# Editing a nanobody against a TrmB family regulator

The target is a TrmB family transcriptional regulator from Thermoplasmata: MKSNVRIKRIENALAEIFKSEAESKIYLFLYLSNGVRSSEIAQGTELHPSTVRELLAKMYREGLVYREKIKSEQTGKNPYIYYAASPLKILKMFARKIEGKMNSIAKLVEERDCIKIKVEVEKRIT

The starting binder is a 114-residue nanobody: QVQLVESGGGLVQAGGSLRLSCAASGSLSTFLVVGWYRQAPGKQRELVAAIIGQDDTEYADSVKGRFTLSRDNAKNTVYLQMNSLKPEDTAVYYCNVYRVRDYWGQGTQVTVSS

Co-folded model of the target and the binder:
């Protein structure tokens, strides 16, 4: 069994959901790391530091990551430790987005068929 | 550019132990997956053990309970403790790390005589 095949499949799925390979790489690295600085993210994703800083700011505003301030850091341009938002939060957020898009499309059939699309995230029963 | 240097292979009698080491030239904490594969003559390379993230460890069924994978991020080193070795464990063992792509060591031979 190839563990990196499973990770690569997850990375590709995230890239489709985020519509960004770079954001997918950042998110997955953060999820598998327990709190890291932007320089470590740049190393782990092999992205340019300026790209990482820009995307982290965007992802923070979108609720995909969160951060804690480093109080002892005096010289760093980016004084935060970053974390991935929980996968459950991400899944729920994007389920609502796709639901909205599908219902916008459903308006094309509203005069003939009244269609309403619902997308739900449920815990698996085992 | 990541370099991996394996050590610790050799010849050992069945029931014996070996400890494989893999020193990485870069920070080990930046990789999503670290671990070991092996390839016996005429066989496909197969996973032996891997750590996903920091401590989510996976083992091949054939080595569970006998092999222990560990890492030391301060030393940038991955270890495979191999106990209760069997002739079927004879193979070239490869260190592997993954982040954007796979990086491989050159391999170290482990030979288990009956």
């Amino acid at each position: 069994m190839k563990s990196n095949v499973r990770i690569k499949r997850i990375e590709n799925a995230l890239a489709e959901i985020f519509k960004s390979e770079a954001e997918s790489k950042i998110y997955l690295f953060l999820y598998l790391s327990n709190g890291v600085r932007s320089s470590e993210i740049a190393q782990g994703t092999e992205l340019h530091p300026s790209t990482v800083r820009e995307l982290l700011a965007k992802m923070y505003r979108e609720g995909l990551v969160y951060r804690e301030k480093i109080k002892s850091e005096q010289t760093g341009k980016n004084p935060y430790i970053y974390y991935a938002a929980s996968p459950l939060k991400i899944l729920k957020m994007f389920a609502r987005k796709i639901e909205g898009k599908m219902n916008s499309i459903a308006k094309l059939v509203e005069e003939r068929d009244c269609i309403k699309i619902k997308v739900e995230v449920e815990k698996r029963i085992t | 550019q990541v370099q991996l240097v394996e050590s610790g292979g050799g010849l050992v009698q069945a029931g014996g132990s070996l400890r494989l080491s893999c020193a990485a030239s870069g920070s080990l904490s930046t990789f999503l997956v670290v671990g070991w594969y092996r390839q016996a003559p005429g066989k496909q390379r197969e996973l032996v053990a891997a750590i996903i993230g920091q401590d989510d460890t996976e083992y091949a069924d054939s080595v569970k309970g006998r092999f222990t994978l560990s890492r030391d991020n301060a030393k940038n080193t991955v270890y495979l403790q191999m106990n209760s070795l069997k002739p079927e464990d004879t193979a070239v063992y490869y260190c592997n790390v993954y982040r954007v792509r796979d990086y491989w060591g050159q391999g170290t031979q482990v030979t288990v005589s009956s």

The nanobody meets the target's N-terminal stretch through E11, a hydrophobic helical patch at F29 and L32, and a helix end, Q43 to T45, followed by the acidic E46. Numbering runs sequentially along each chain rather than by an antibody scheme. All structures and binding effects here are computed, not measured.

## S27G+L32Q

In CDR1, S27 grazes target Q43, while the binder's L32 rests against target F29 and L32. What happens to affinity with S27G+L32Q?

Predicted affinity falls sharply, and no reliable pose emerges. Polar glutamine probably suits the hydrophobic patch poorly, though glycine may also loosen the loop.

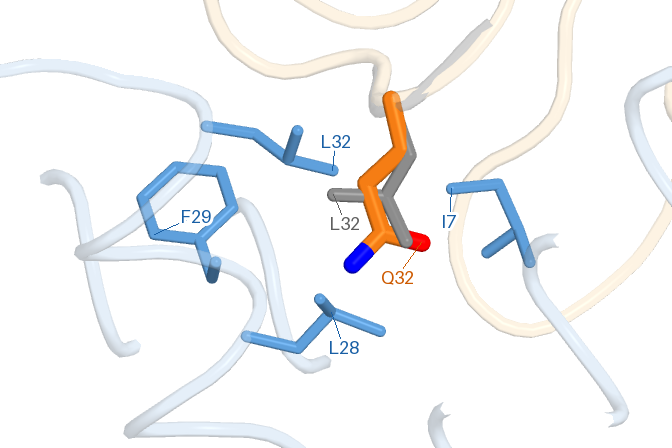
L32Q is shown near target I7, L28, F29 and L32, with the old side chain gray, the new one orange and target residues blue. In every panel, a dashed line is a polar contact in that particular model; some don't hold up in repeat predictions, and the text doesn't count them.

## A50F+R101P

A50 in CDR2 brushes target S3, and R101 in CDR3 forms a salt bridge with target E46. Does A50F+R101P improve binding?

No, predicted binding is far worse, with no dependable placement. Phenylalanine may crowd the interface, while proline removes a charge and could distort CDR3.

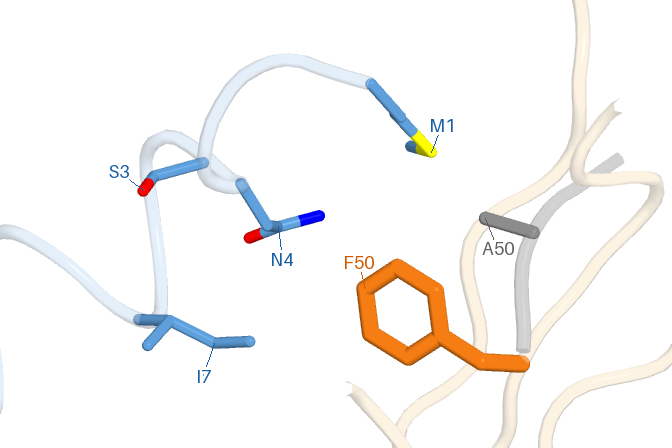
A50F is shown with target M1, S3, N4 and I7.

## E58K+V100H

E58 in CDR2 hydrogen-bonds to target S3, and V100 in CDR3 lies against target T45 and E46. Would you say E58K+V100H raises binding?

It doesn't; computed binding drops steeply, and the pose is uncertain. Either the charge reversal or the larger histidine ring could be responsible.

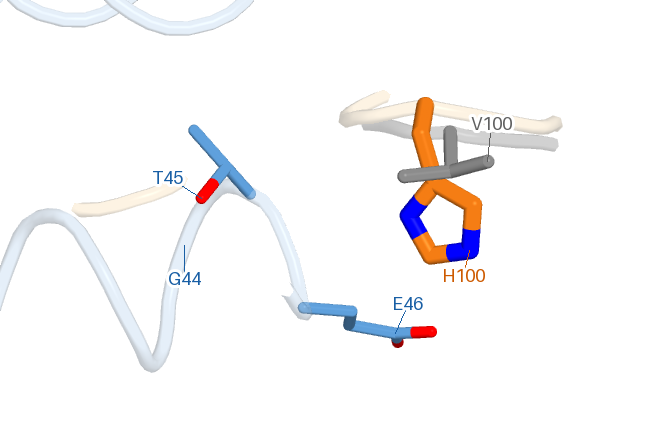
V100H is shown beside target G44, T45 and E46.

## Y98Q+D102G

In CDR3, Y98 touches target I7 and hydrogen-bonds to E11, while the binder's D102 hydrogen-bonds to target N4. Should we expect Y98Q+D102G to leave binding intact, or change it?

The prediction is a large change for the worse, without a credible pose. Glutamine lacks tyrosine's broad ring and glycine has no side chain, so both positions may lose their hold.

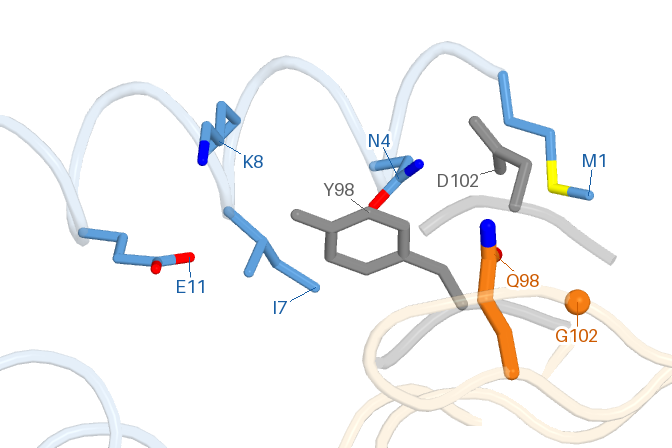
Y98Q+D102G appears with target N4, I7, K8 and E11.

## T30A+R99H

T30 in CDR1 contacts target Q43. R99 in CDR3 lies against target G44 and pairs with E46. Does T30A+R99H gain or lose affinity?

It loses heavily in the prediction, leaving its contacts unresolved. Histidine, shorter and mostly neutral, probably cannot keep the salt bridge, and alanine offers less packing surface.

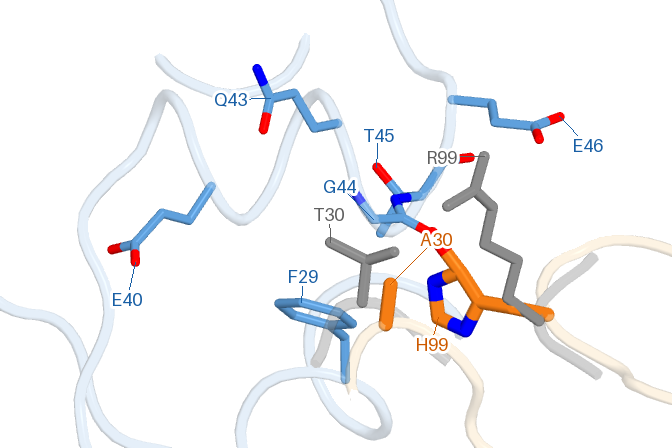
T30A+R99H appears with target F29, Q43, G44 and E46.

## L28P+V100G

The binder's L28, in CDR1, has no lasting target contact, while V100 leans on target T45 and E46. What does L28P+V100G do to affinity?

Predicted affinity rises, and this becomes the working design. G100 hydrogen-bonds through its backbone to target K25 and the backbone of G44, while P28 makes no steady contact. Binder T30, V33 and Y37 gain packing against target G44, V5 and S3, respectively. Binder I52 and E58 lose their contacts with target S3, and D102 its bond to target N4.

Glycine plausibly lets CDR3 settle closer, but proline may help by stiffening CDR1, so neither earns sole credit.

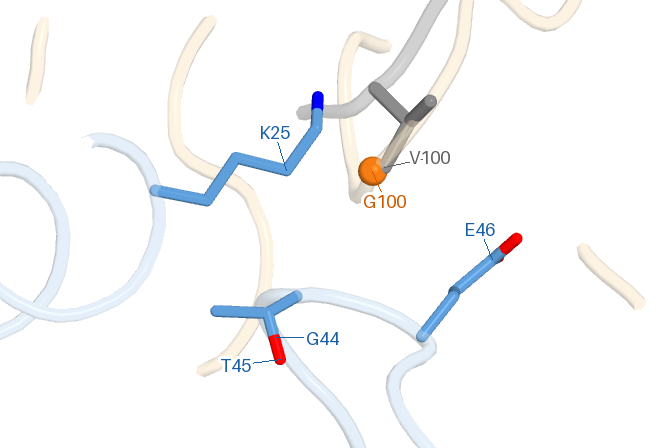
V100G is shown with target K25, G44, T45 and E46.

## I52L+G100R

I52 in CDR2 sits against target I7, and G100 bonds to target K25 and G44. Does I52L+G100R bind better than the working design?

No, it is predicted to bind far worse and cannot be placed confidently. Arginine may not fit where the backbone approaches the target, and leucine's different branching may disturb packing.

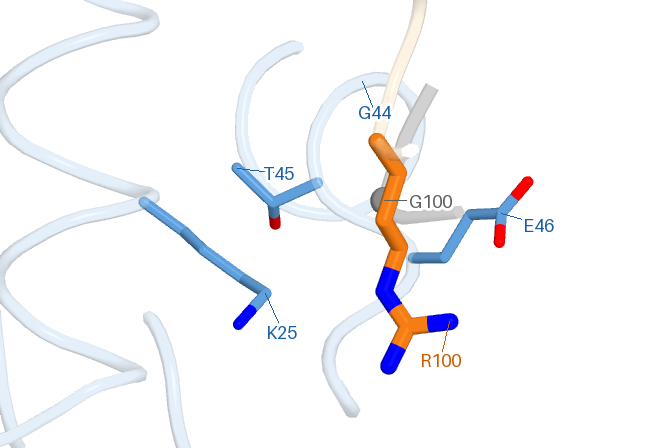
G100R is shown with target K25, G44, T45 and E46.

## G100V+D102G

G100 supplies those backbone bonds, while D102 now touches target K2, hydrogen-bonds to S3 and forms a salt bridge with K8. Does G100V+D102G raise binding?

It doesn't; modelled binding falls a long way, with no trustworthy pose. Restoring valine may undo the close approach, while losing aspartate removes the partner for target K8.

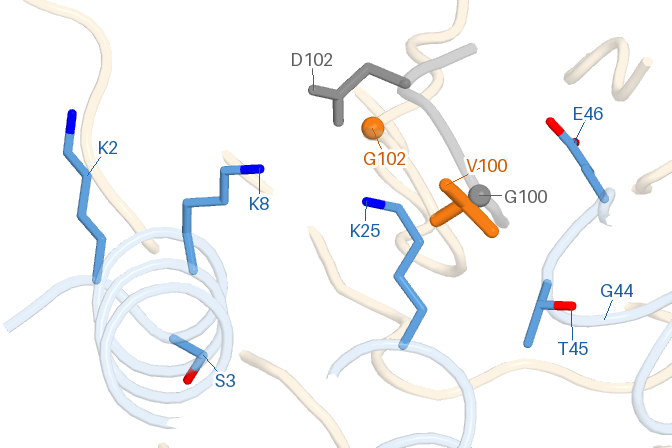
G100V+D102G appears with target K2, S3, K8, K25 and G44.

## E58R+R99H

E58 now forms a salt bridge with target R6. R99 forms one with target E46, packs against Q43 and G44, and bonds to the Q43 backbone. Will E58R+R99H preserve binding or change it?

Predicted binding changes greatly for the worse, and the pose is unresolved. Arginine may repel target R6, while histidine probably weakens the other salt bridge.

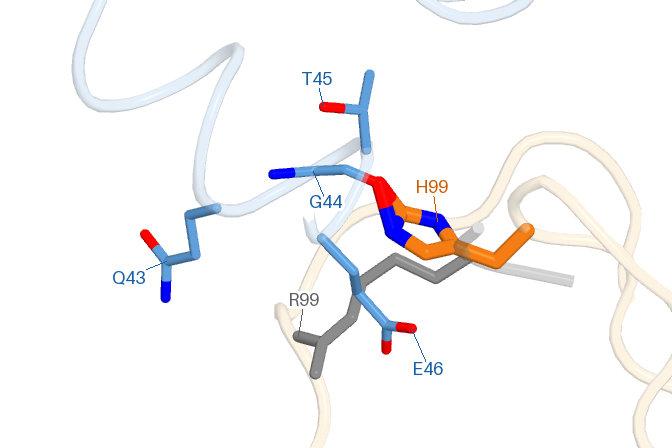
R99H is shown beside target Q43 through E46.

## N96D+G100P

N96 in CDR3 only skims target S3, while G100 bonds to target K25 and G44. Is affinity gained or lost with N96D+G100P?

Much of the computed affinity is lost, and no clear pose remains. Proline restricts the backbone and lacks an amide hydrogen, which could disrupt those bonds. The added negative charge may also cost something.

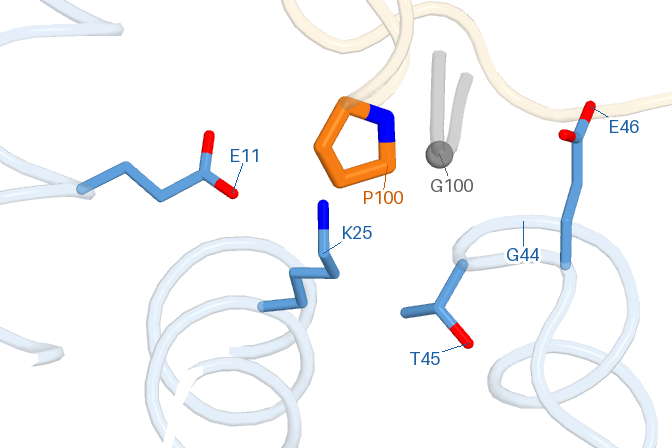
G100P appears with target E11, K25 and G44 through E46.

## I52F+R101N

I52 contacts target I7, while R101 now scarcely reaches target E46. What happens to affinity with I52F+R101N?

It falls steeply in the prediction, with no reliable contacts to inspect. Phenylalanine may be too bulky, or arginine's charge may matter more than its slight contact suggests.

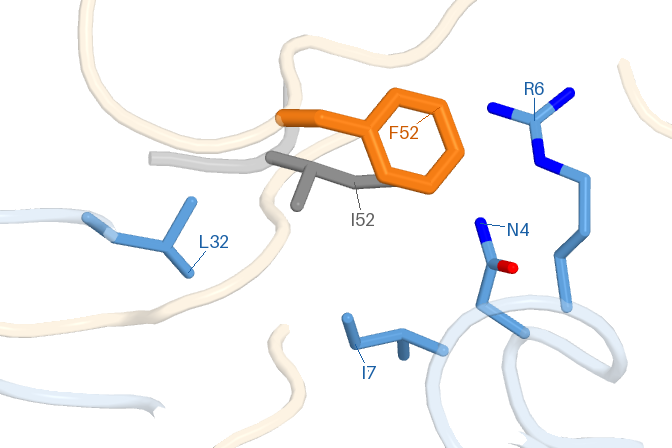
I52F is shown with target N4, R6, I7 and L32.

## V33T+D55K

V33 in CDR1 rests on target V5, and D55 in CDR2 has no persistent target contact. Does V33T+D55K improve binding?

Yes, predicted binding goes up, and both edits join the working design. T33 only brushes target V5 and I7, and K55 finds no steady partner. Framework L47 gains packing against target N4, while E58 gains contact with target V5 and a bond to the R6 backbone. T30 loses target G44, and framework Y37 loses its packing against target S3 and its bond to the N4 backbone.

The interface may be resettling, but these contacts do not clearly explain the gain or assign it to either edit.

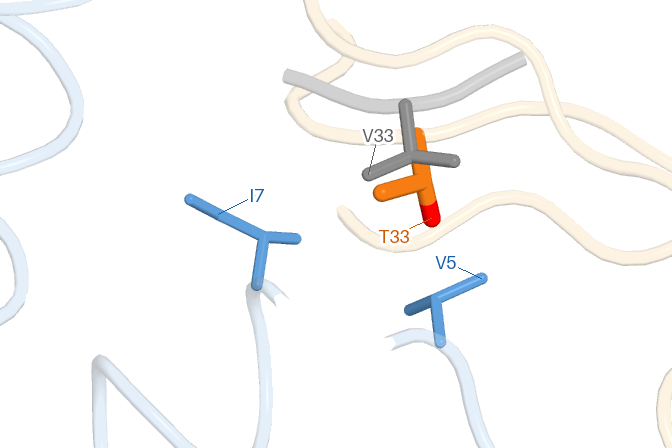
V33T is shown beside target V5 and I7.

## P28L+S29F

In CDR1, P28 has no steady target partner, and S29 grazes target F29. Would you say P28L+S29F raises binding?

It doesn't; expected binding is much lower, and the placement is uncertain. The old contacts explain little. Removing proline or adding a large ring might reshape the loop.

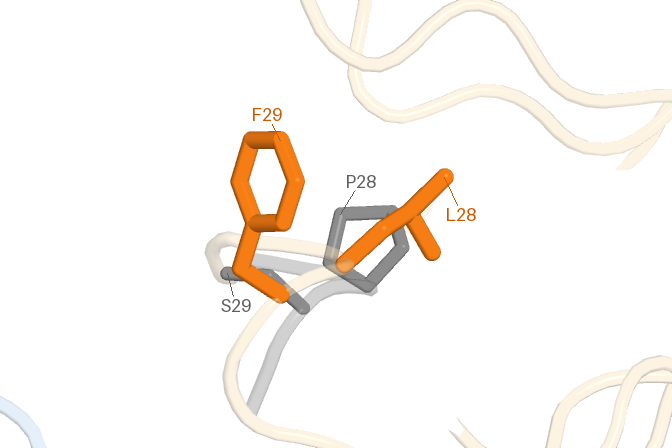
P28L+S29F is shown with no target residue near enough to draw.

## D102N+Y103F

In CDR3, D102 pairs with target K8, while Y103 touches and hydrogen-bonds to target E46. Should we expect D102N+Y103F to leave binding intact?

No, the prediction is far worse, with no convincing pose. Both edits roughly preserve shape, suggesting that aspartate's charge, tyrosine's hydroxyl or both matter.

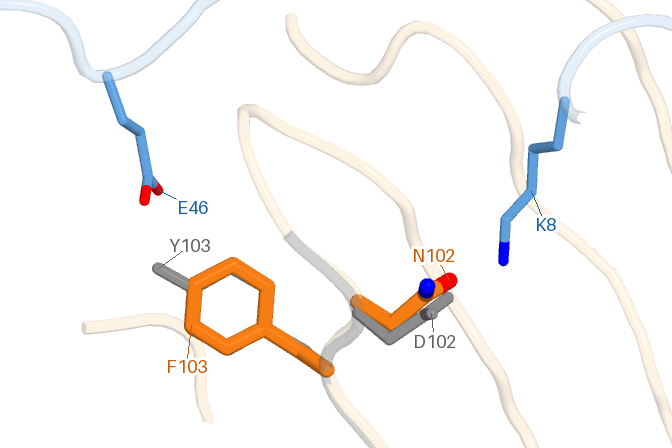
D102N+Y103F is laid onto the earlier design's pose beside target K8 and E46.

## L32Y+R99H

The binder's L32 now nestles against target L28 and L32, and R99 still engages target G44 and E46. Does L32Y+R99H gain or lose affinity?

It suffers a large predicted loss and has no secure pose. Tyrosine may overfill the patch, although R99H could be enough: every design carrying it fares badly, but none tests it alone.

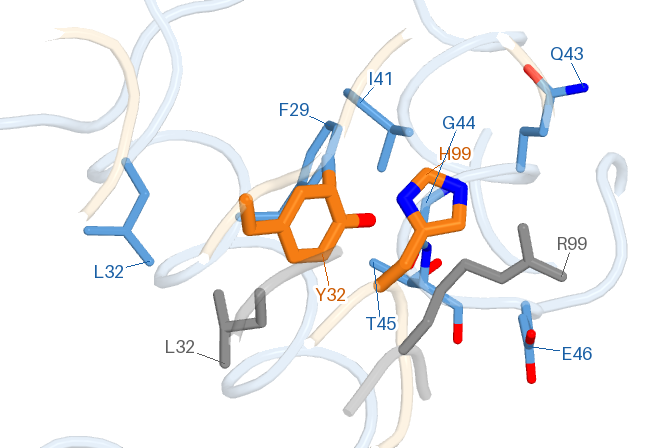
L32Y+R99H appears with target F29, L32, G44 and E46.

## L32M+R99L

Again, binder L32 contacts target L28 and L32, and R99 contacts target G44 and E46. What becomes of affinity with L32M+R99L?

Computed affinity falls sharply. M32 shifts onto target K25 and F29, while L99 keeps the contact with target G44 but loses the salt bridge. Elsewhere, T30 gains target F29, Y37 rearranges its contacts, and L47 and I52 lose target N4 and L32, respectively. Packing alone seems a poor substitute for arginine's charge, though methionine's shift may contribute.

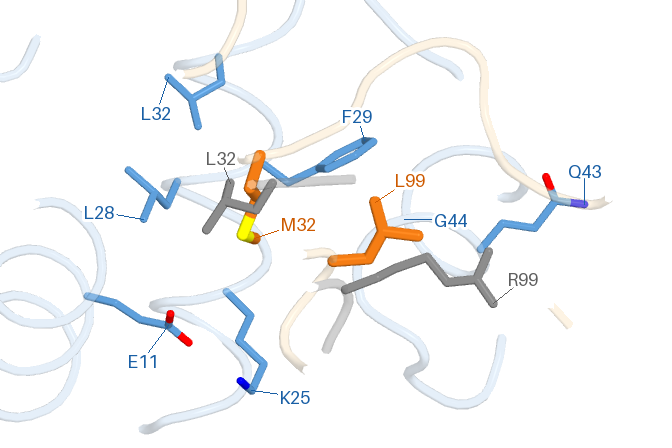
L32M+R99L appears with target K25, L28, F29, L32 and G44.

## G100A+D102E

G100 retains its backbone bond to target K25, and D102 its salt bridge with target K8. Does G100A+D102E bind better?

No, predicted binding is much weaker, and the pose is undetermined. Even a methyl group may crowd position 100, or glutamate's extra length may misplace the charge.

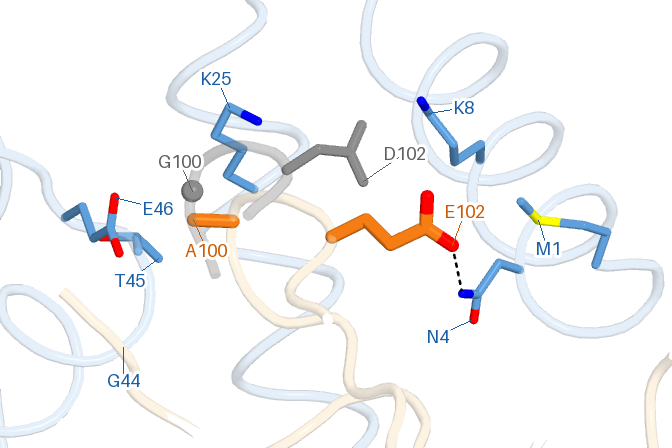
G100A+D102E appears with target N4, K8, K25 and G44 through E46.

## What this target wants

The best design carries L28P+V33T+D55K+V100G: QVQLVESGGGLVQAGGSLRLSCAASGSPSTFLTVGWYRQAPGKQRELVAAIIGQKDTEYADSVKGRFTLSRDNAKNTVYLQMNSLKPEDTAVYYCNVYRGRDYWGQGTQVTVSS

It is predicted to bind far better than the start, with moderate confidence in the modelled interface.

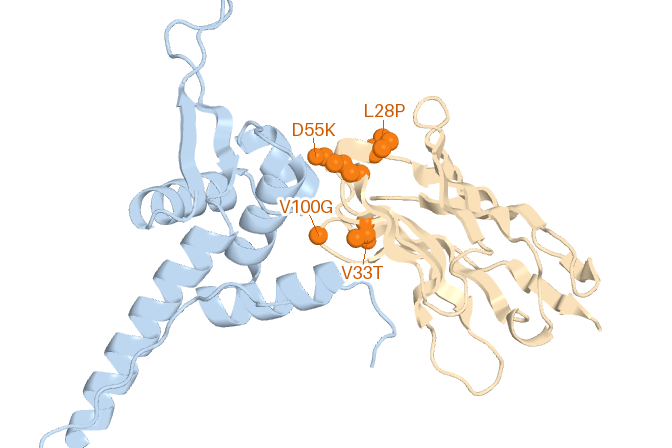
The whole final complex shows the target in pale blue, the binder in pale orange and side chains that differ from the start as orange spheres.

The predictions favor a CDR3 that complements the target's charges: positive R99 and the Y103 hydroxyl for target E46, a short acidic D102 for target K8, and aromatic Y98 bonding to target E11 and K25. At position 100 they favor glycine, whose backbone reaches target K25.

Around that loop, they favor medium-sized aliphatic side chains, with binder L32 on target L28 and L32, and I52 on target V5, I7 and L32. Acidic E58 lies against target R6, T30 meets target Q43, and framework Y37 and L47 hold the target's N-terminal stretch. P28, T33 and K55 accompany the gains without clear contact roles.

The predictions argue against added bulk at binder positions 50, 52 and 100, proline at 100 or 101, replacing L32, and removing or reversing the charges at 58, 99 and 102. Because the edits all come in pairs, each single-position preference remains an inference.